Shaping a minibinder for a hemerythrin domain

A bulky tryptophan stands out on the helical surface of this target, in a site otherwise rich in histidines, arginines, serines and threonines. The target is a hemerythrin domain-containing protein from Ferrovibrio sp., and the binder is a 75-residue minibinder.

Target sequence: MSATERYRLHHIELDALFDRVHHSLHNTAGESWARDLTRLLAEFTSRLSTHLSVEDHTLYPTLLAAGDRNLATMATRYQNEMGDLYKSYMEFWQRWRTSGALHREIDRFLPEARQIFARLRARIEREDRELYPLADQVLG

Starting binder: SKKEDKKKLMKFVEKKLDEYFKDTKNPSKEDVFEAVRKIEPKKFLKKVDDGVDPDLVPTNKDFKEVVDKILKKHK

The predicted pose of the binder on its target:
């Protein structure tokens, strides 16, 4: 199996959560919307955190040790970028952690949420399309 | 306290991993991380009013710490 197969499977699971978040951000009707979204965000946060812990402590060390300059340069850039984005995401989660906050400031919440989730999804998609193919080519 | 509550949550995760690996010597780091991912987050996340207490949501570093403990215990 390819060196990146496990991490691609993680991305498929995260994609399902991204779809659920996207749906909730575009369907804000309902008495329980804010409570349900808050719980979904907590689930997403846990899943994101475990995935990034796996990548940081298994995948990225392997990529950096592979002996390929292009792969090491890309891997370093991707890891640093995702670290910064994770910090931004955790700040977003801190601001919006309760359904009351979401409900009171929905007009500020929705654009911010749409932006951070789009950034996360795009960054993960770049792994699938750019980093992982190079990793598989180098590691075989 | 919130620090004590987080310790209880991470102890729950550790207990589940200990059970999963009880008959396994020298599990790989990847296998332990994958087992962490299979623990359902809703069962260990504390609810606060209409949401989960963010101080109790485990972080990247929290998961690394528990994985390191499991790797050490099951050598």
């Amino acid at each position: 199996m390819s060196a990146t197969e496990r991490y691609r499977l993680h991305h498929i699971e995260l994609d399902a959560l991204f779809d659920r978040v996207h749906h909730s951000l575009h369907n804000t009707a309902g008495e329980s919307w804010a409570r349900d979204l808050t719980r979904l965000l907590a689930e997403f946060t846990s899943r994101l955190s475990t995935h990034l812990s796996v990548e940081d402590h298994t995948l990225y060390p392997t990529l950096l040790a592979a002996g390929d300059r292009n792969l090491a340069t890309m891997a370093t850039r991707y890891q640093n970028e995702m670290g910064d984005l994770y910090k931004s995401y955790m700040e977003f989660w801190q601001r919006w952690r309760t359904s009351g906050a979401l409900h009171r400031e929905i007009d500020r919440f929705l654009p911010e949420a749409r932006q951070i989730f789009a950034r996360l999804r795009a960054r993960i998609e770049r792994e699938d399309r750019e980093l992982y193919p190079l990793a598989d080519q180098v590691l075989g | 306290s919130k620090k004590e509550d987080k310790k209880k949550l991470m102890k729950f995760v550790e207990k589940k991993l200990d059970e999963y690996f009880k008959d396994t010597k020298n599990p790989s780091k990847e296998d332990v991380f994958e087992a962490v991912r299979k623990i359902e987050p809703k069962k260990f996340l504390k609810k606060v009013d209409d949401g989960v207490d963010p101080d109790l949501v485990p972080t990247n570093k929290d998961f690394k710490e528990v994985v390191d403990k499991i790797l050490k215990k099951h050598k």

Every structure and binding outcome here is a computer prediction, and nothing is measured. Each mutant is compared with the parent sequence, meaning the best design so far.

(1) Lys29Phe changes a lysine in the binder's second helix that hydrogen bonds to the backbone of target His57 and packs against His57 and Thr58. The mutant scores below the parent sequence. Phenylalanine keeps only the packing on His57, and nearby binder Phe33 loses touch with His57 and Thr58. A ring with no hydrogen bond donor seems a poor substitute at this polar spot.

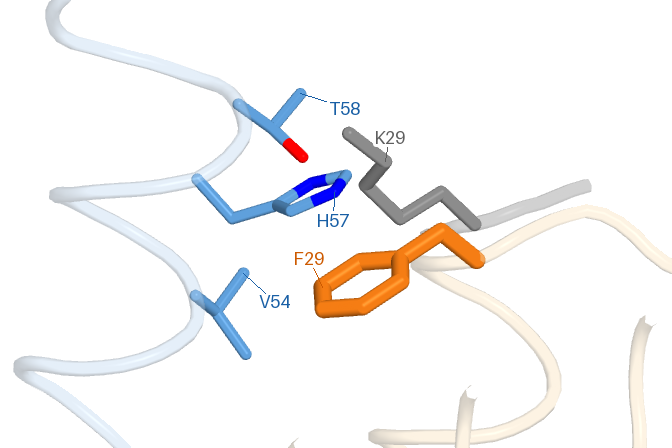
Lys29Phe beside target Val54, His57 and Thr58, with the old side chain gray, the new one orange and the target's residues blue. The close-ups each come from a single predicted structure, whose polar contacts are dashed; only those that persist from model to model count as bonds in the text.

(2) Pro54Ser alters a binder loop residue that rests on target Trp93 and Arg97. The result is about level with the parent sequence, which stays. Serine still touches Trp93 and trades Arg97 for Gln94, so the proline ring appears dispensable.

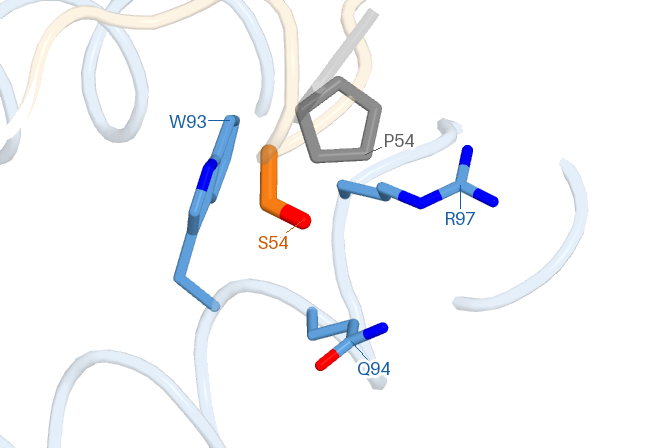
Pro54Ser with target Trp93, Gln94 and Arg97.

(3) Glu30Tyr + Phe33Met changes two residues in the second helix. Glu30 makes a salt bridge to target Arg6, hydrogen bonds to Tyr7 and touches Thr58, while Phe33 lies across target Ser53, Val54, His57 and Thr58. This pair scores far below the parent sequence, with no reliable placement on the target. Losing the charge or the flat ring could each be responsible.

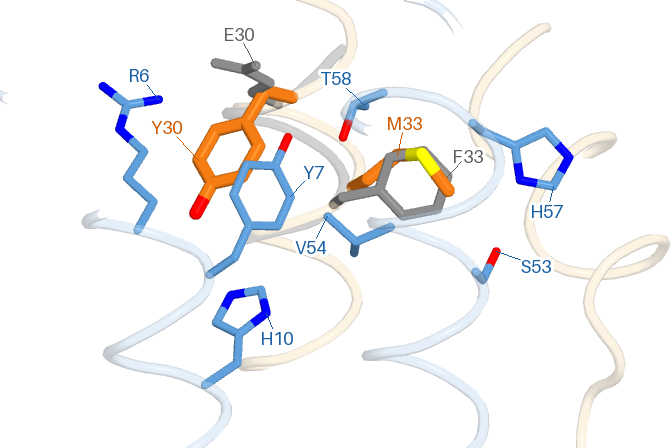
Glu30Tyr + Phe33Met with target Arg6, Tyr7, Ser53, Val54, His57 and Thr58.

(4) Glu30Gln + Pro58Ala neutralizes the partner of target Arg6 and replaces a loop proline that only grazes target Ser49. The mutant scores far below the parent sequence, and its binding position is uncertain. Glutamine cannot form the salt bridge and alanine may loosen the loop, but their effects cannot be separated.

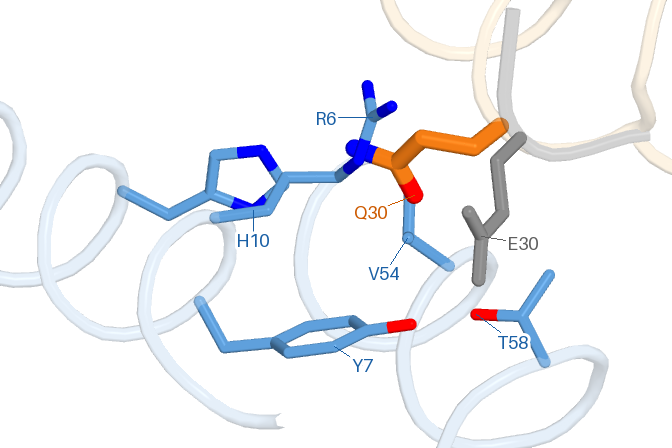
Glu30Gln, laid onto the parent's pose, with target Arg6, Tyr7 and Thr58.

(5) Glu30Lys + Leu45Ile reverses the charge facing target Arg6 and changes a leucine with no lasting target contact. It scores far below the parent sequence and finds no convincing fit. Lysine may repel the arginine, although the beta-branched isoleucine could also unsettle the helix.

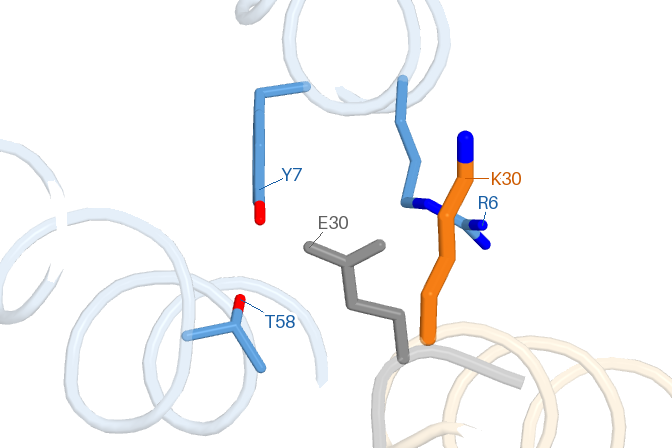
Glu30Lys, laid onto the parent's pose, with target Arg6, Tyr7 and Thr58.

(6) Glu40Ala trims a glutamate in the second helix that has no consistent partner on the target. The mutant scores far above the parent sequence and takes its place. Alanine only brushes target Thr50, but binder Arg37, Pro41 and Phe44 gain packing on target Val54, Thr50 and Ser46, respectively, while a few other contacts go. A small, helix-friendly residue probably lets this stretch settle against the target without burying a charge.

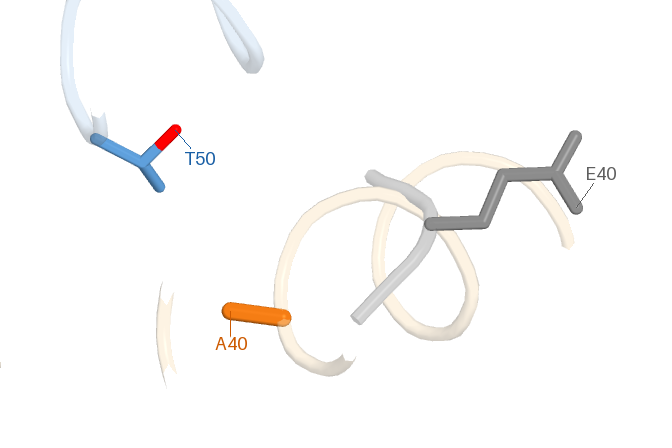
Glu40Ala near target Thr50, with the old binder laid onto the new pose.

(7) Lys64Ala shortens a lysine in the binder's third helix that packs on target His57. This one scores below the parent sequence. Alanine still touches His57, but binder Phe63 loses its contact with target Ser53. The longer side chain may cover the histidine better and help position this helix.

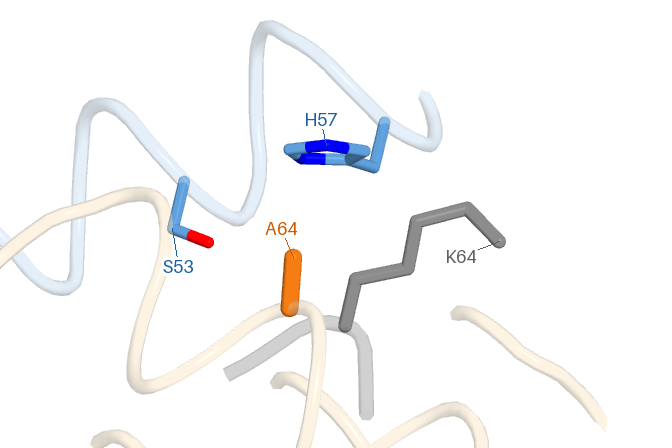
Lys64Ala with target Ser53 and His57.

(8) Phe33Asn + Val57Thr puts polar groups in place of the ring lying over target Val54 and His57 and the loop valine that first packed on target Thr45 and Trp93. The pair scores far below the parent sequence, with no dependable docking. Both replacements reduce nonpolar surface, a plausible cost at either site.

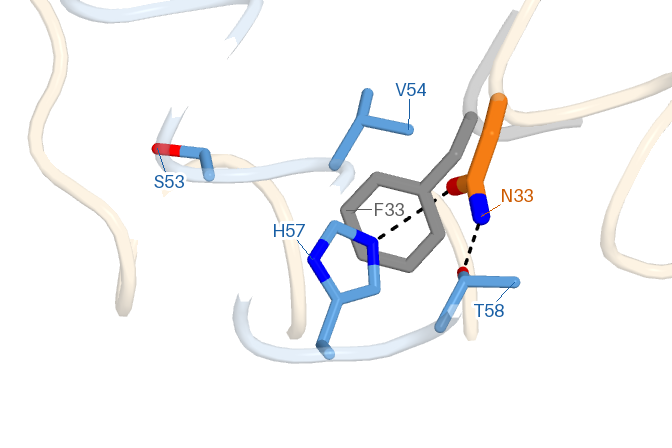
Phe33Asn with target Ser53, Val54, His57 and Thr58.

(9) Glu30His + Asn60Ser replaces the glutamate, which now touches target Thr58 and makes a backbone hydrogen bond with Arg6, along with an asparagine that hydrogen bonds to target Ser53, Asp56 and His57. The mutant scores far below the parent sequence and cannot be placed with confidence. Serine may be too short to reach all three partners, though losing the acid near Arg6 could matter as much.

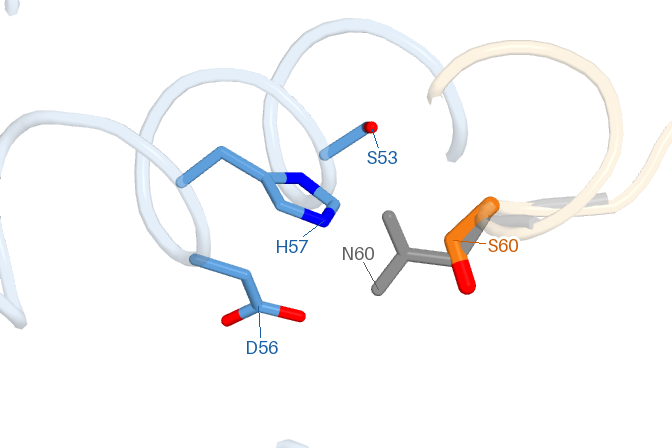
Asn60Ser, laid onto the parent's pose, with target Ser53, Asp56 and His57.

(10) Glu34Tyr swaps out a glutamate that packs on target Arg6 and hydrogen bonds to His10. It scores far below the parent sequence. Tyrosine packs on both residues, but the hydrogen bond disappears, as does the one between binder Glu30 and Arg6. Packing apparently cannot stand in for a carboxylate beside an arginine and a histidine.

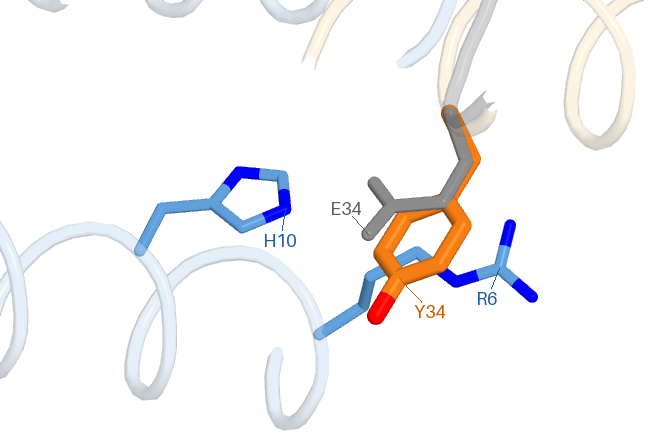
Glu34Tyr with target Arg6 and His10.

(11) Pro58Ile changes only the loop proline that skims target Ser49. The mutant scores far below the parent sequence, without a trustworthy pose. So light a contact does not explain the drop; proline may instead hold the loop in shape ahead of the third helix.

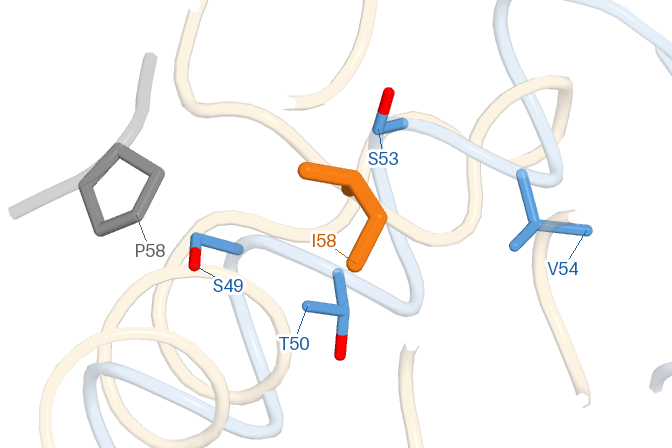
Pro58Ile, laid onto the parent's pose, with target Ser49, Thr50, Ser53 and Val54.

(12) Glu34His puts a smaller, polar ring where glutamate meets target Arg6 and His10. Like tyrosine, it scores far below the parent sequence, and this time the placement itself is doubtful. Both rings can hydrogen bond, so the missing negative charge or their rigid shape is the likelier problem.

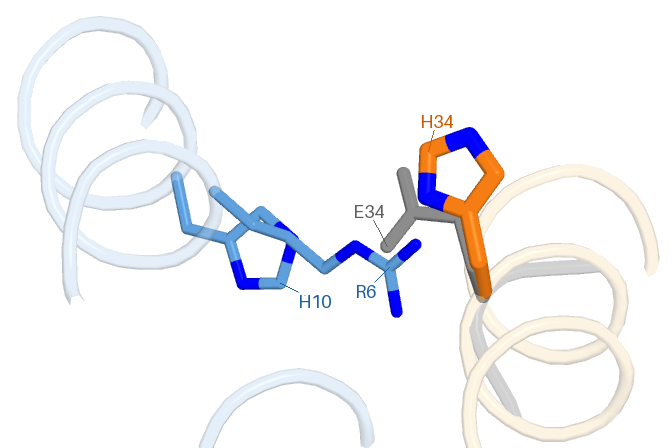
Glu34His, laid onto the parent's pose, with target Arg6 and His10.

(13) Asp53Glu adds one carbon to a loop aspartate in faint contact with target Arg97. The result scores far below the parent sequence, with no settled binding position. Since the charge is unchanged, the loop may depend on aspartate's short reach for its shape, though the contacts cannot confirm this.

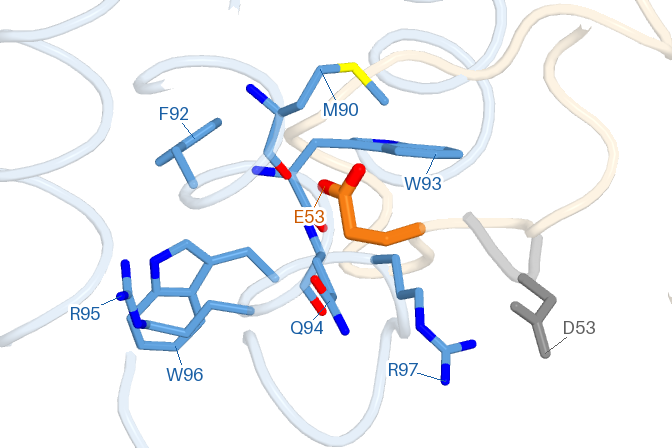
Asp53Glu, laid onto the parent's pose, near target Trp93, Gln94 and Arg97.

(14) Phe44Lys replaces a ring in the second helix that packs on target Ala42 and Ser46. This mutant scores far below the parent sequence and has no credible docked structure. Those small target residues probably leave a shallow surface that suits a flat ring better than a flexible, charged chain.

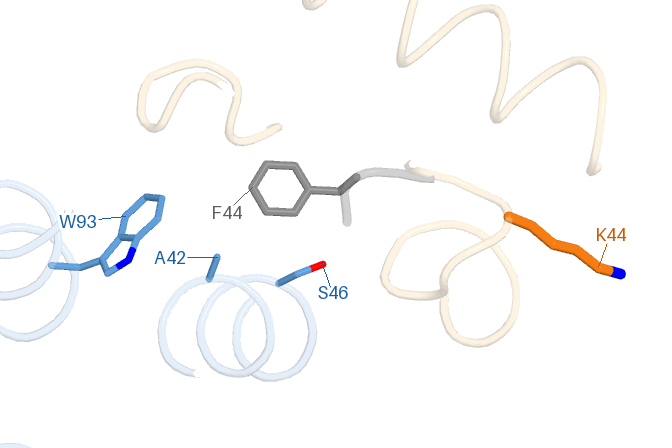
Phe44Lys, laid onto the parent's pose, with target Ala42, Ser46 and Trp93.

(15) Lys38Gln removes the charge from a second-helix residue with no persistent target contact. The mutant scores far above the parent sequence and is carried forward. Glutamine finds no steady partner either. Elsewhere, binder Pro41 gains packing on target Ser46, Asp53 forms a salt bridge with target Arg97 and Asp55 hydrogen bonds to target Gln94, while a few other contacts lapse. The effect looks indirect, perhaps from less positive charge near an arginine-rich site.

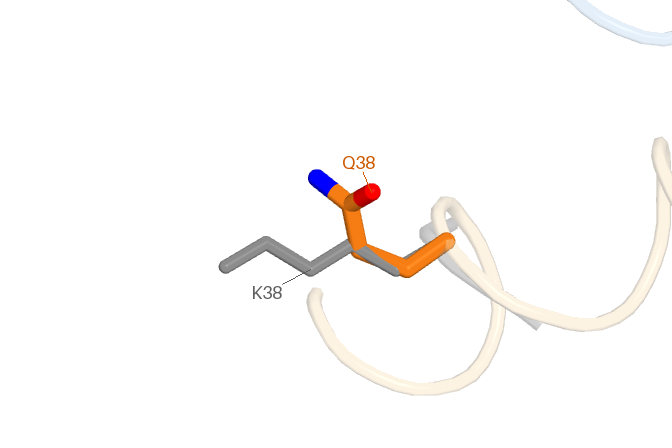
Lys38Gln, with no target residue close enough to be drawn.

(16) Arg37Phe + Leu56Phe introduces two rings. Arg37 hydrogen bonds to target His10, forms a salt bridge with Glu13 and packs on Thr50 and Val54, but sits near the like charge of Arg47; Leu56, in the loop, has no regular target contact. The pair scores above the parent sequence and replaces it. Phe37 nestles among target His10, Glu13, Arg47, Thr50 and His51, with a backbone hydrogen bond to Arg47, while Phe56 makes no steady contact. Better packing and relief of repulsion may outweigh the lost salt bridge, but neither replacement is tested alone.

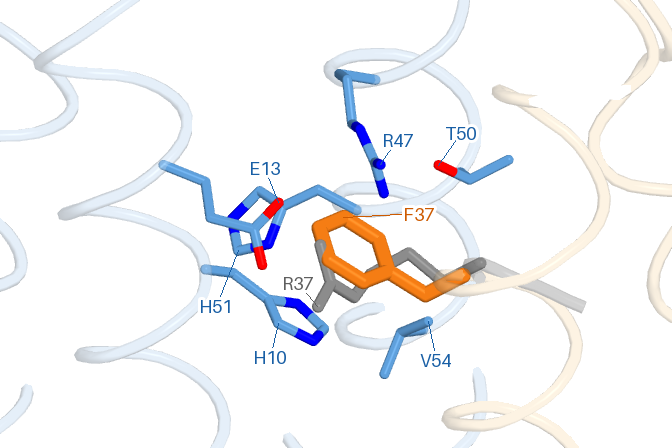
Arg37Phe with target His10, Glu13, Arg47, Thr50, His51 and Val54.

(17) Phe37Trp + Leu45Phe enlarges both that ring and a leucine now packed on target Arg39 and Glu43. The mutant scores far below the parent sequence. Tryptophan reaches the same target residues as before, Phe45 keeps only Glu43, and binder Asp53 and Asp55 lose their salt bridges to target Arg97. Extra bulk at either position may shift the binder enough to disturb the loop.

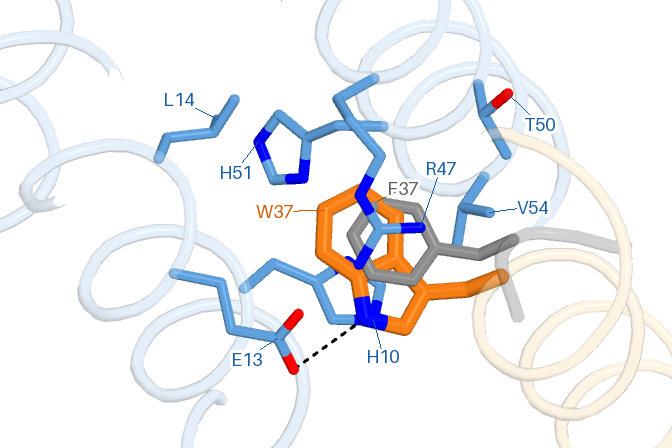
Phe37Trp with target His10, Glu13, Arg47, Thr50 and His51.

The best design overall is mutant 16, which carries Arg37Phe + Lys38Gln + Glu40Ala + Leu56Phe. It scores far above the starting binder, and its interface is predicted with confidence.

Final binder: SKKEDKKKLMKFVEKKLDEYFKDTKNPSKEDVFEAVFQIAPKKFLKKVDDGVDPDFVPTNKDFKEVVDKILKKHK

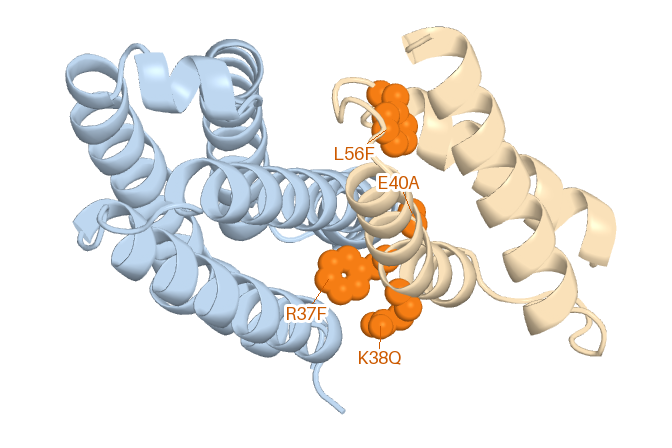
The whole final complex, with the target pale blue, the binder pale orange and the side chains that differ from the start as orange spheres.

For this target, the predictions favor a helix with a nonpolar middle and acids toward its ends. Binder Phe33 covers target Val54 and His57, Phe37 sits between target His10 and Arg47, and Phe44 lies over target Ala42 and Ser46. Of these, only position 44 is tested alone, and it prefers the ring to lysine. Glu34 has the best support among the acids, pairing with target Arg6 and His10. Glu30 also seems worth keeping, though it is only ever changed alongside another residue. A small alanine at 40 and a neutral glutamine at 38 give the largest predicted gains, despite little or no direct contact.

In the loop, the predictions favor Asp53, which joins Asp55 at target Arg97, and Pro58, while position 54 accepts serine beside target Trp93. Around target His57 and Thr58, they favor keeping binder Lys29, Lys64 and, less certainly, Asn60. They count against rings at 29 or 34, extra bulk at 37 and 45 together, and the assumption that a residue with few contacts is free to change.